# An antibody Fv against a HicA family toxin, mutation by mutation

The starting design is an antibody Fv whose heavy-chain and light-chain loops sit across a helix, nearby strands and connecting loops of its target, a type II toxin-antitoxin system HicA family toxin from Actinomycetes. All structures and binding outcomes here are predictions, with no experimental measurements behind them.

Target sequence: MDKDTRKVLQELERQGFAVRISKGGHPMVYKDGVRITTFSGSASDRRSFRNALAPLKRAGFQWPPTR

Starting design: VH: EVQLVQSGAEVKKPGASVKVSCKASGYTFTSFGIHWVRQAPGQGLEWIGGINPLVDTAFYRRKFQGRVTMTADTSTSTVYMELSSLRSEDTAVYYCARRAKYGFAFAYWGQGTLVTVSS VL: DVQVTQSPSSLSASVGDRVTITCRSSESLVLFSGNNALSWYLHKPGKAPQLLIYEASNRASGVPDRFSGSGSGTDFTLTISSLQPEDFATYYCQQTFDGTRTFGQGTKVEIK

Backbone model:
Amino acid sequence: MDKDTRKVLQELERQGFAVRISKGGHPMVYKDGVRITTFSGSASDRRSFRNALAPLKRAGFQWPPTR
Amino acid sequence: EVQLVQSGAEVKKPGASVKVSCKASGYTFTSFGIHWVRQAPGQGLEWIGGINPLVDTAFYRRKFQGRVTMTADTSTSTVYMELSSLRSEDTAVYYCARRAKYGFAFAYWGQGTLVTVSS
Amino acid sequence: DVQVTQSPSSLSASVGDRVTITCRSSESLVLFSGNNALSWYLHKPGKAPQLLIYEASNRASGVPDRFSGSGSGTDFTLTISSLQPEDFATYYCQQTFDGTRTFGQGTKVEIK
């Protein structure tokens, strides 16, 4: 897993989103029991990374974190 | 400085509805969801659900689905919880709560609102 | 849904006793960060619940150091090293792993 993706997932948990890793190694992100998005297991794709962030930001994720 | 201030006690008859308010202050209202937790006499804490005021989306524990509605008014920084078709078992103290700035734990709580359902 | 179960349901103890309360989860609560999604609360009649421990082992601000949390995965413990008169309360664990907020059934601690 890419270090940038790992940092985003850690920050998601800090901000109250649940992170689960599928058996295929893909991070799945939930808020309040509902899956919001799934990250690519190949974290080197910056376009796939940005696409996964959009629904998270719409659900209230602050990225980059304030301070 | 984060404060959650709830509306006053309510007495209701079976079959009625109740709407409890939770006014938030001391933080950016849309940055955090508000959750509701109740405690009936002699019972433990029971999570009811919550609302994300940024996207105006509520989520409920399955047990309450169909009887509870949560709404947010961003102009007054207030969340409402309405519980319908009241039964005597709904007699409880109802709390609103907000998570800590980081993590998932409920660090901030309203003072509680007693709802009594009796004939 | 993740379920959590506390033990015991109630206990009686004297001032100065060491008190241990356990919480067991139906699924592992280990988060991606390695932290455990388990919190402990104290609740007294007429007052709002008070957060004691977050992420299994971290004391919340202002909580006395006689309160400690331990455990990981599915088995967790709250320990009060020397029970004080003000510790008479009901204690709840809470899982926050899957985006819900399931509480244990509570443990009532009564002073002998």
């Amino acid at each position: 897993m890419d270090k940038d993706t790992r940092k985003v997932l850690q920050e998601l948990e800090r901000q109250g989103f649940a992170v689960r890793i599928s058996k295929g190694g893909h991070p799945m992100v939930y808020k309040d029991g509902v899956r919001i998005t799934t990250f690519s297991g190949s974290a080197s794709d910056r376009r796939s990374f940005r696409n996964a962030l959009a629904p998270l930001k719409r659900a209230g994720f602050q990225w980059p974190p304030t301070r | 400085e984060v404060q959650l201030v709830q509306s006053g006690a309510e007495v209701k008859k079976p079959g009625a509805s109740v709407k409890v308010s939770c006014k938030a202050s001391g933080y950016t209202f849309t940055s955090f969801g508000i959750h509701w937790v109740r405690q009936a006499p002699g019972q433990g804490l029971e999570w009811i659900g919550g609302i994300n005021p940024l996207v105006d989306t509520a989520f409920y524990r399955r047990k309450f689905q169909g009887r509870v509605t949560m709404t947010a008014d961003t102009s007054t920084s207030t969340v409402y919880m309405e519980l319908s078709s009241l039964r005597s078992e709904d007699t409880a103290v109802y709390y609103c709560a907000r998570r800590a700035k980081y993590g998932f734990a409920f660090a901030y709580w309203g003072q509680g609102t007693l709802v009594t359902v009796s004939s | 849904d993740v379920q959590v179960t506390q033990s015991p349901s109630s206990l009686s103890a004297s001032v100065g006793d060491r008190v241990t309360i356990t919480c067991r989860s139906s699924e592992s609560l280990v988060l991606f960060s390695g932290n455990n999604a388990l919190s402990w609360y104290l609740h007294k009649p007429g007052k709002a619940p008070q957060l004691l421990i977050y992420e299994a082992s971290n004391r919340a601000s202002g909580v006395p150091d006689r309160f400690s949390g331990s455990g990981s995965g599915t088995d967790f413990t709250l320990t009060i090293s020397s029970l004080q008169p003000e510790d008479f309360a009901t204690y709840y664990c809470q899982q926050t792993f899957d985006g819900t907020r399931t509480f244990g059934q509570g443990t009532k601690v009564e002073i002998k």

Residues are numbered sequentially along each chain, not by an antibody scheme. Light-chain Phe32 lies against target Met1, Arg6, Leu9, Gln10 and Val19. Target Glu13 touches light-chain Leu31 and hydrogen-bonds with light-chain Ser33 and the Phe32 backbone.

Heavy-chain Arg99, Tyr102, Gly103 and Phe104 cover the target from Arg14 to Ala18. Heavy-chain Leu54 and Phe59 rest on target Ala59 and Asp32, respectively.

## Round 1: heavy-chain Arg99Phe and Tyr102Phe, light-chain Phe32Pro and Ser33Phe

Compared with the starting design, do these four mutations improve predicted binding?

Result: No, predicted binding declines, and the starting design stays.

The original residues engage target Glu13 through Gly16 and the helix before them. The variant cannot be placed reliably, so its contacts are unknown. Losing the side-chain hydrogen bonds of heavy-chain Arg99 and light-chain Ser33 may hurt, as may proline's lack of a backbone NH, but no single mutation can be blamed.

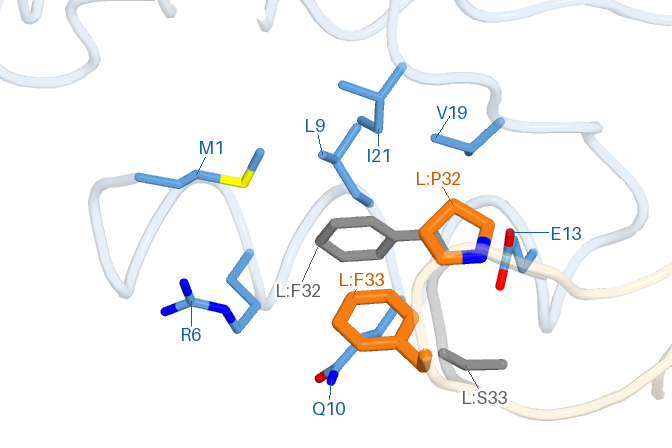
Light-chain Phe32Pro and Ser33Phe near target Leu9, Gln10 and Glu13, with old side chains gray, new ones orange and target residues blue. Only one of the repeated predictions is pictured each time, with dashes for its possible hydrogen bonds; a bond that most other predictions lack is treated as absent in the text.

## Round 2: light-chain Phe97Trp

Is light-chain Phe97Trp a predicted gain, loss or wash?

Result: A predicted wash, so it is not kept.

Phenylalanine in this CDR-L3 position only grazes target Ala18 and Arg20. The larger tryptophan settles against Arg20, but that closer contact brings no evident benefit.

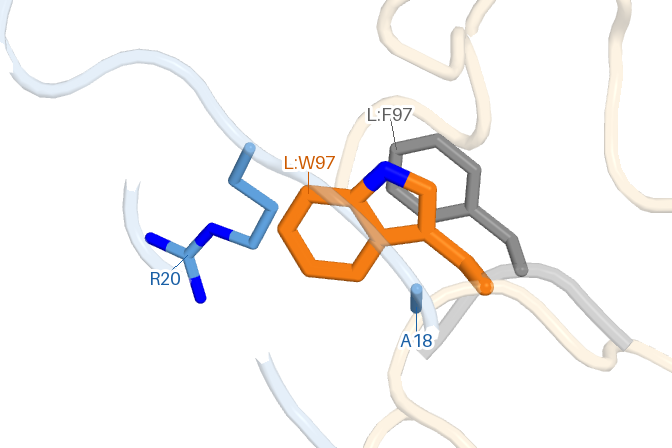
Light-chain Phe97Trp with target Ala18 and Arg20.

## Round 3: light-chain Arg101Gly

Relative to the best design so far, is light-chain Arg101Gly expected to raise or lower binding?

Result: Neither; predicted binding is about the same, and arginine stays.

This CDR-L3 arginine brushes target Asp32, while glycine makes no lasting target contact. Despite their opposite charges, the original pair seems to contribute little.

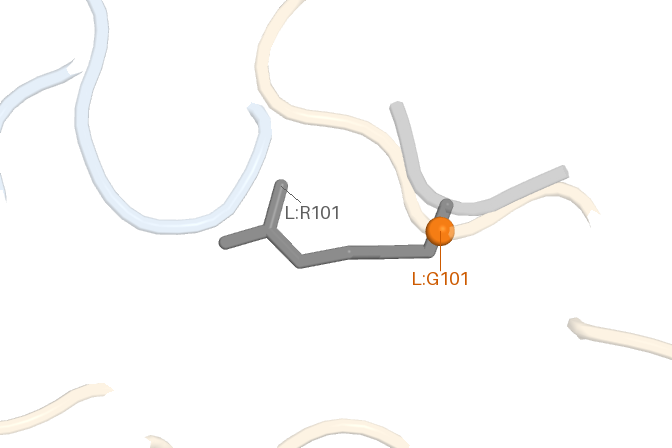
Light-chain Arg101Gly, with no target residue close enough to be drawn.

## Round 4: light-chain Gly99Pro

What is the expected binding outcome of light-chain Gly99Pro?

Result: Greatly improved predicted binding. This becomes the best design so far.

The CDR-L3 glycine skims target Ala18, Asp32 and Gly33. Proline rests against target Gly33, and light-chain Phe97 gains a backbone hydrogen bond to target Arg20. Glycine is flexible whereas proline's ring restricts the backbone, so the mutation may both add contact surface and hold the loop in a suitable shape.

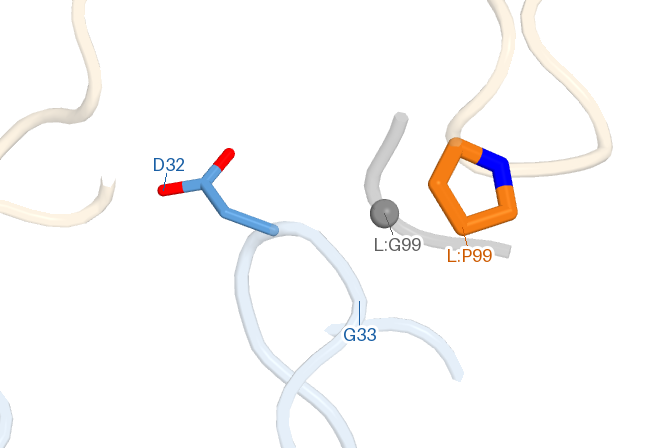
Light-chain Gly99Pro with target Asp32 and Gly33.

## Round 5: heavy-chain Leu54Gly and Arg99Gln, light-chain Leu31Asp and Phe97Glu

Does this combination improve predicted binding over the best design so far?

Result: No, predicted binding falls sharply, and all four are dropped.

Beforehand, the heavy-chain pair contacts target Ala59, Gln15 and Gly16, and the light-chain pair contacts target Glu13 and Arg20. Afterward, no dependable complex emerges. Three hydrophobic side chains are gone, and light-chain Asp31 could repel target Glu13, but these effects cannot be separated.

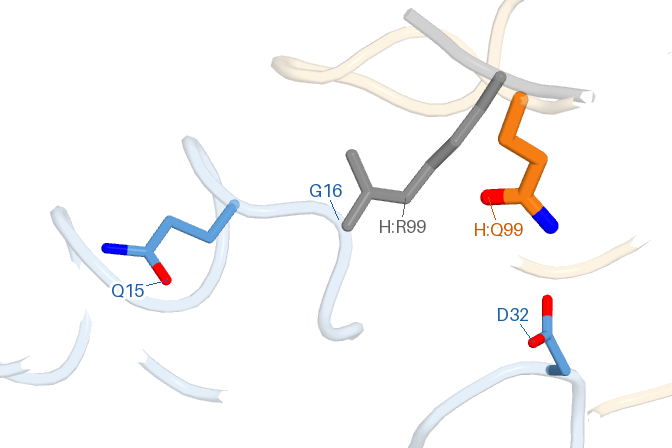
Heavy-chain Arg99Gln with target Gln15, Gly16 and Asp32.

## Round 6: heavy-chain Phe104Leu

A quick check on heavy-chain Phe104Leu: gain, loss or wash?

Result: A predicted loss, so phenylalanine stays.

The CDR-H3 ring covers target Gly16 and Phe17, whereas leucine reaches only Gly16. Light-chain Phe97 also loses its packing and hydrogen bond with target Arg20. Leucine probably covers this target loop less well and offers no polar bond in exchange.

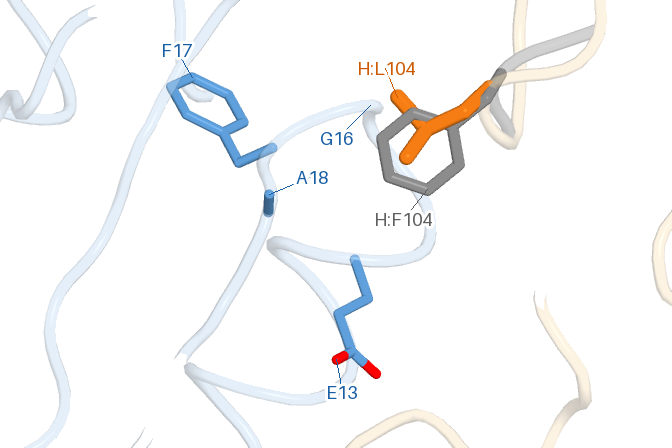
Heavy-chain Phe104Leu with target Glu13, Gly16, Phe17 and Ala18.

## Round 7: light-chain Phe32Leu

Should light-chain Phe32Leu be expected to raise or lower binding?

Result: Lower it, according to the prediction. It is not kept.

In CDR-L1, leucine preserves phenylalanine's contacts with target Leu9, Val19 and Ile21, but gives up Met1, Arg6, Gln10 and the backbone hydrogen bond to Glu13. A new contact between heavy-chain Phe59 and target Gly33 apparently does not offset the smaller footprint.

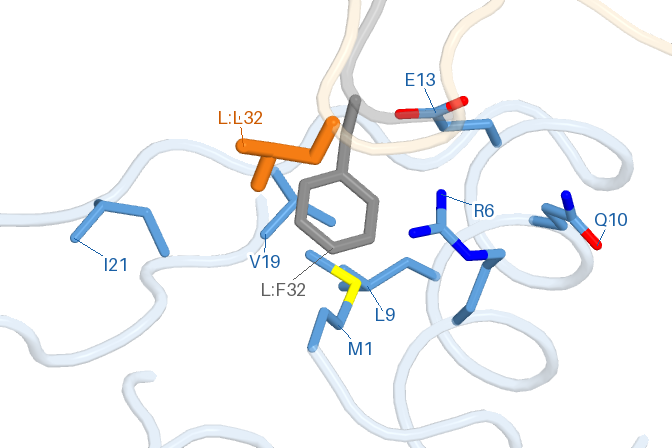
Light-chain Phe32Leu with target Met1, Leu9, Val19 and Ile21.

## Round 8: light-chain Phe32Ile

What binding outcome is expected from light-chain Phe32Ile?

Result: Diminished predicted binding, so the best design so far stands.

Isoleucine touches target Leu9, Glu13 and Val19 and keeps the backbone hydrogen bond, but loses Met1, Arg6, Gln10 and Ile21. Gains elsewhere, including a hydrogen bond from heavy-chain His35 to target Asp32, seem insufficient to replace the ring's reach in this setting.

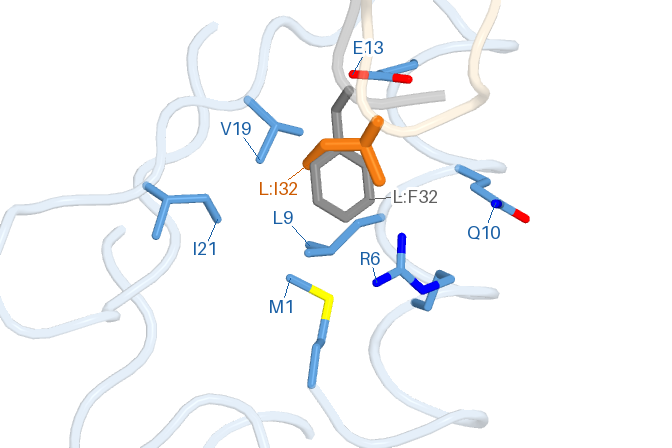
Light-chain Phe32Ile with target Leu9, Glu13, Val19 and Ile21.

## Round 9: heavy-chain Gly33Tyr

Is the heavy-chain Gly33Tyr version predicted to bind better than the best design so far?

Result: No, predicted binding is far weaker, and glycine stays.

This CDR-H1 glycine lies just within reach of target Asp32. With tyrosine, the Fv has no reliable placement, which suggests there is too little room for a bulky ring beside that target loop.

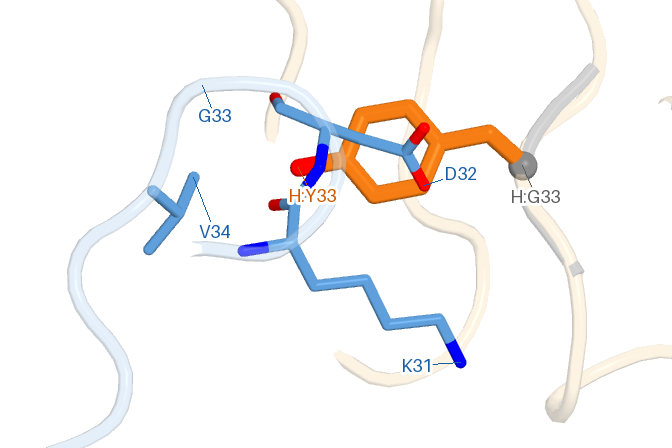
Heavy-chain Gly33Tyr with target Lys31, Asp32, Gly33 and Val34.

## Round 10: heavy-chain His35Arg

Gain, loss or wash for heavy-chain His35Arg?

Result: A wash in predicted binding, so histidine stays.

Arginine turns a glancing CDR-H1 contact with target Asp32 into a salt bridge. However, heavy-chain Arg99 now sits near the similarly positive target Lys31, and heavy-chain Ser31 loses its backbone hydrogen bond to that lysine. These changes may cancel out.

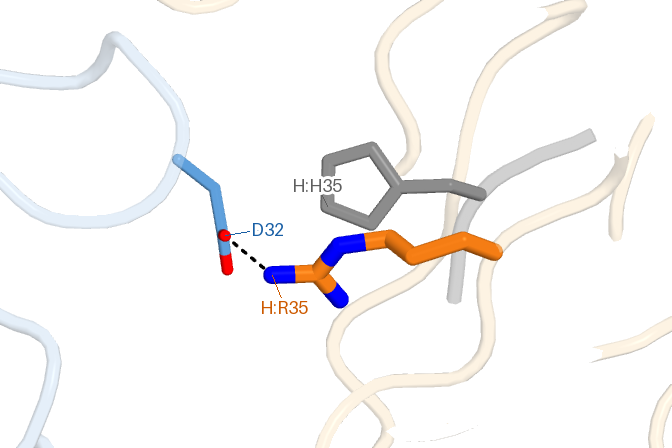
Heavy-chain His35Arg with target Asp32.

## Round 11: light-chain Phe32Val

Is light-chain Phe32Val likely to raise or lower binding?

Result: It lowers predicted binding and is set aside.

Like leucine, valine holds only target Leu9, Val19 and Ile21 and loses the backbone hydrogen bond to Glu13. Light-chain Ser33 picks up target Gln10, while light-chain Phe97 stops pressing against target Arg20. As lone mutations, all three aliphatic replacements fall short, plausibly because they cover less of the helix.

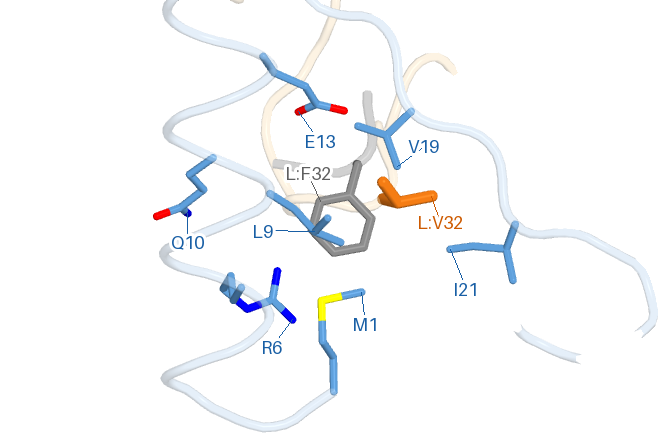
Light-chain Phe32Val with target Leu9, Gln10, Val19 and Ile21.

## Round 12: heavy-chain Asn52Ser

What is heavy-chain Asn52Ser expected to do to binding?

Result: Predicted binding is essentially unchanged, and the mutation is not kept.

The CDR-H2 asparagine leans on target Asp32. Serine keeps that contact and adds a hydrogen bond. Such a bond may yield little because both partners must give up bonds to water to form it.

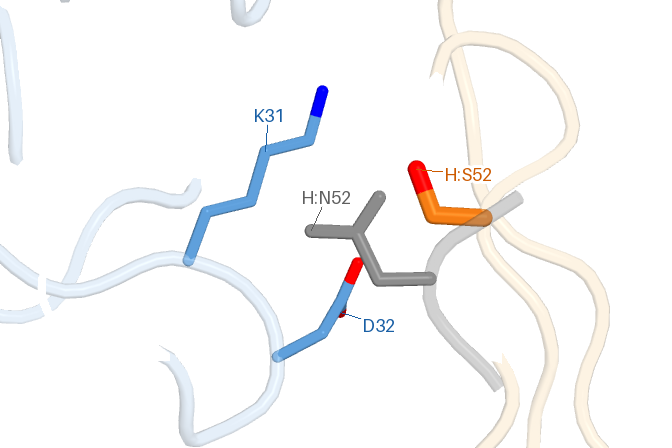
Heavy-chain Asn52Ser with target Lys31 and Asp32.

## Round 13: heavy-chain Asn52Asp and Arg99Leu, light-chain Leu31His and Phe97Tyr

Against the best design so far, do these mutations improve predicted binding?

Result: No, predicted binding declines steeply, and the set is discarded.

The original residues contact target Asp32, Gln15, Gly16, Glu13 and Arg20, but the variant's position is too uncertain to assign contacts. Heavy-chain Asp52 would put a negative charge beside target Asp32, a plausible cost that this round does not isolate.

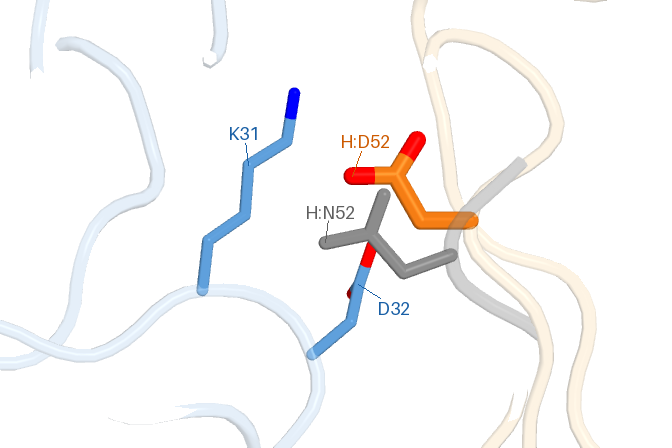
Heavy-chain Asn52Asp with target Lys31 and Asp32.

## Round 14: heavy-chain Phe104Ser

Does heavy-chain Phe104Ser come out as a gain, a loss or a wash?

Result: A predicted loss, so it is not carried forward.

Serine gives up the ring's contacts with target Gly16 and Phe17 and finds no stable replacement, probably because it is too short. Heavy-chain Arg99 gains packing against target Gln15, but heavy-chain Ser31 loses its hydrogen bond to target Lys31.

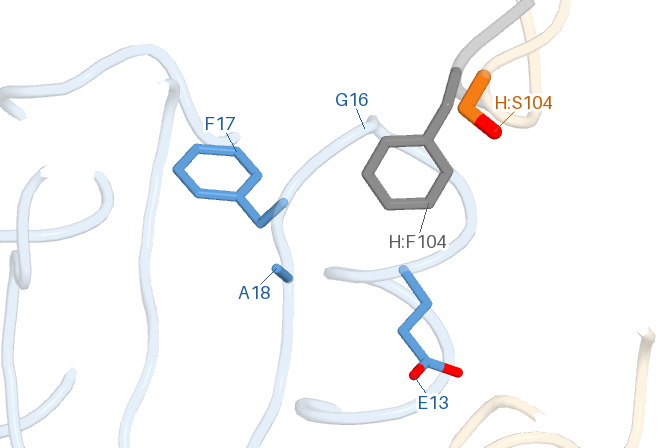
Heavy-chain Phe104Ser with target Glu13, Gly16, Phe17 and Ala18.

## Round 15: heavy-chain Arg99Leu and Phe104Gln, light-chain Leu31Thr and Phe32Ile

Together, would these mutations be expected to raise or lower binding?

Result: They raise predicted binding, and all four enter the best design so far.

Heavy-chain Gln104 trades ring packing for a hydrogen bond to the backbone of target Gly16. Heavy-chain Leu99 leaves target Gln15 and Gly16 and only brushes Asp32. Light-chain Thr31 eases away from target Glu13, while light-chain Ile32 covers target Leu9, Glu13, Val19 and Ile21 and retains its backbone hydrogen bond.

Elsewhere, heavy-chain His35 hydrogen-bonds to target Asp32, and heavy-chain Val55 meets target Ile36. Heavy-chain Ser31, Phe59 and Gly103 lose their respective links to target Lys31, Asp32 and Arg14.

Light-chain Phe32Ile is unfavorable alone, and heavy-chain Arg99Leu also appears in a discarded set, so context seems to matter. The credit belongs to the combination.

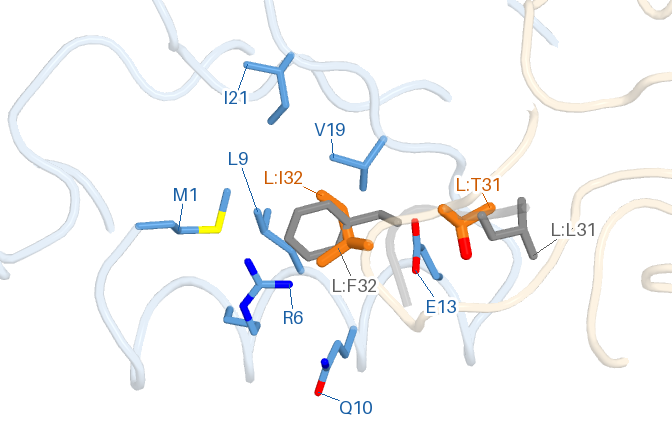
Light-chain Phe32Ile and Leu31Thr with target Leu9, Glu13, Val19 and Ile21.

## Round 16: light-chain Ser33His

What is the expected effect of light-chain Ser33His on binding?

Result: Greatly diminished predicted binding, so serine stays.

This CDR-L1 serine hydrogen-bonds to target Glu13 through both backbone and side chain. The histidine variant yields no trustworthy arrangement. Its ring may be too large to reproduce the hydroxyl's close fit against the helix.

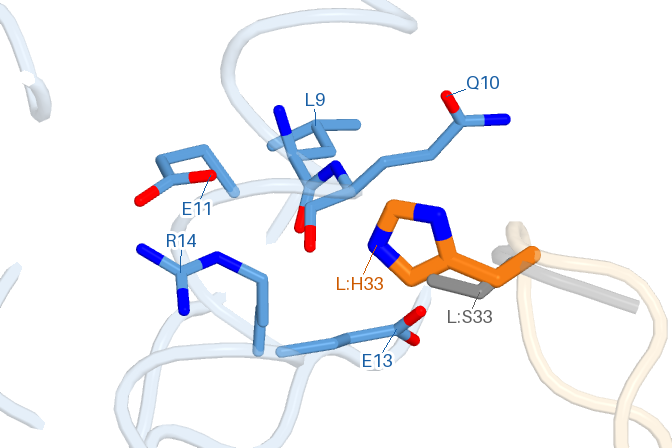
Light-chain Ser33His with target Gln10, Glu13 and Arg14.

## Round 17: heavy-chain Thr57Phe

Does heavy-chain Thr57Phe improve on the predicted binding of the best design so far?

Result: No, predicted binding drops sharply, and threonine stays.

Both side chains touch target Val34 from CDR-H2. With phenylalanine, however, heavy-chain Val55 loses target Ile36 and Ala59, and heavy-chain His35 no longer packs against target Asp32. The added bulk may push neighboring residues off the surface.

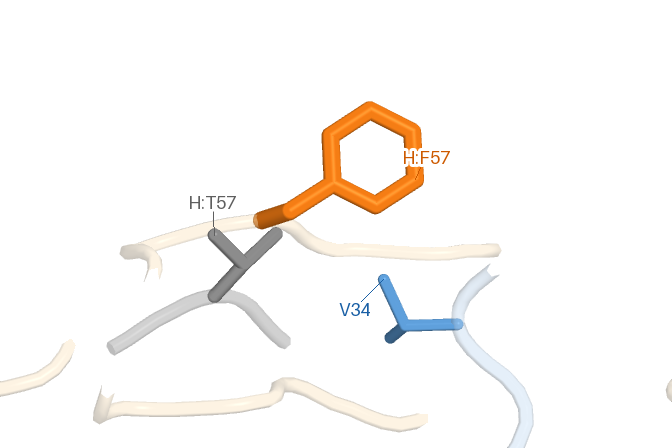
Heavy-chain Thr57Phe with target Val34.

## Round 18: heavy-chain Asn52Leu

A quick check on heavy-chain Asn52Leu: gain, loss or wash?

Result: A predicted gain, and the mutation is kept.

In this background, asparagine both touches and hydrogen-bonds to target Asp32. Leucine instead lies against target Lys31, whose long hydrocarbon stem can suit a nonpolar partner. The heavy-chain Gly33 backbone now bonds to target Asp32, possibly making up for the lost bond. Heavy-chain Phe59 gains target Val34, while heavy-chain Val55 loses target Ile36.

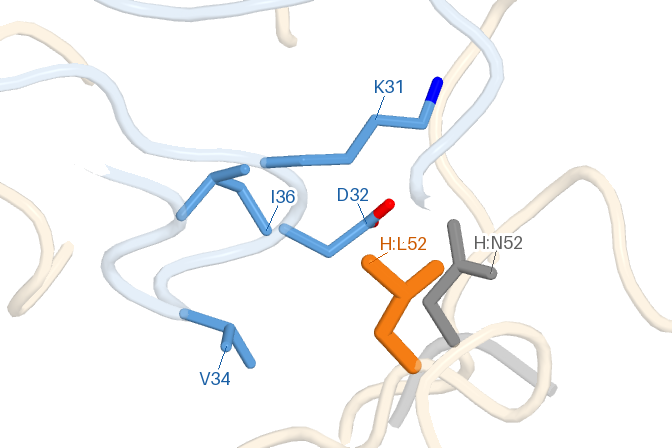
Heavy-chain Asn52Leu with target Lys31, Asp32, Val34 and Ile36.

## The resulting design

The round 18 design is the best overall, with far better predicted binding than the start. It carries heavy-chain Asn52Leu, Arg99Leu and Phe104Gln, and light-chain Leu31Thr, Phe32Ile and Gly99Pro. Its interface is modelled with confidence.

Final design: VH: EVQLVQSGAEVKKPGASVKVSCKASGYTFTSFGIHWVRQAPGQGLEWIGGILPLVDTAFYRRKFQGRVTMTADTSTSTVYMELSSLRSEDTAVYYCARLAKYGQAFAYWGQGTLVTVSS VL: DVQVTQSPSSLSASVGDRVTITCRSSESLVTISGNNALSWYLHKPGKAPQLLIYEASNRASGVPDRFSGSGSGTDFTLTISSLQPEDFATYYCQQTFDPTRTFGQGTKVEIK

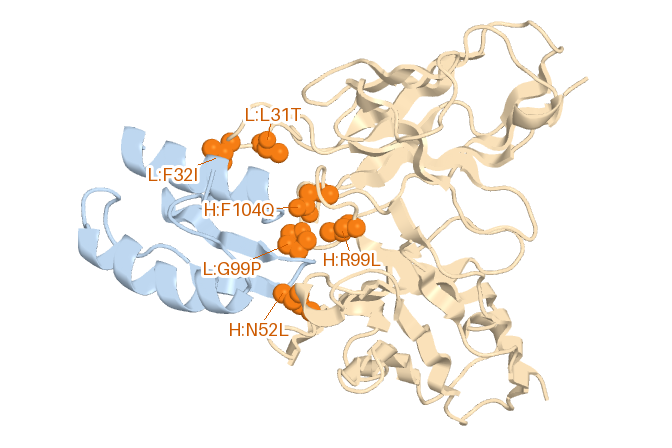
The whole final complex, with the target pale blue, the binder pale orange and side chains that differ from the start as orange spheres.

## What this target wants from a binder

Along the target helix, the predictions favor a hydrophobic side chain at light-chain position 32, covering target Leu9 and the neighboring Val19 and Ile21. Phenylalanine beats each lone replacement tried, while isoleucine works within a combination. Beside it, small, polar light-chain Ser33 holds target Glu13. At target Gly16, heavy-chain position 104 appears to need either aromatic coverage or, in that same combination, a glutamine that reaches the backbone.

Around the target's Asp32 loop, the predictions favor rigid light-chain Pro99 against target Tyr30 and Gly33, and nonpolar heavy-chain Leu52 against target Lys31, each supported by a single mutation. Heavy-chain Gly33 and His35 hydrogen-bond to target Asp32, and heavy-chain Leu54 and Val55 cover target Ala59. Target Arg20 meets light-chain Phe97 and forms salt bridges with light-chain Glu27 and Asp98, although neither acid is tested by mutation.

The predictions argue against bulky rings at heavy-chain positions 33 and 57 and light-chain position 33, and against lone swaps to leucine or serine at heavy-chain position 104. Less certainly, they disfavor acidic side chains beside target Glu13 or Asp32. An added hydrogen bond or salt bridge does not always improve predicted binding, so each mutation is best judged together with what its neighbors gain and lose.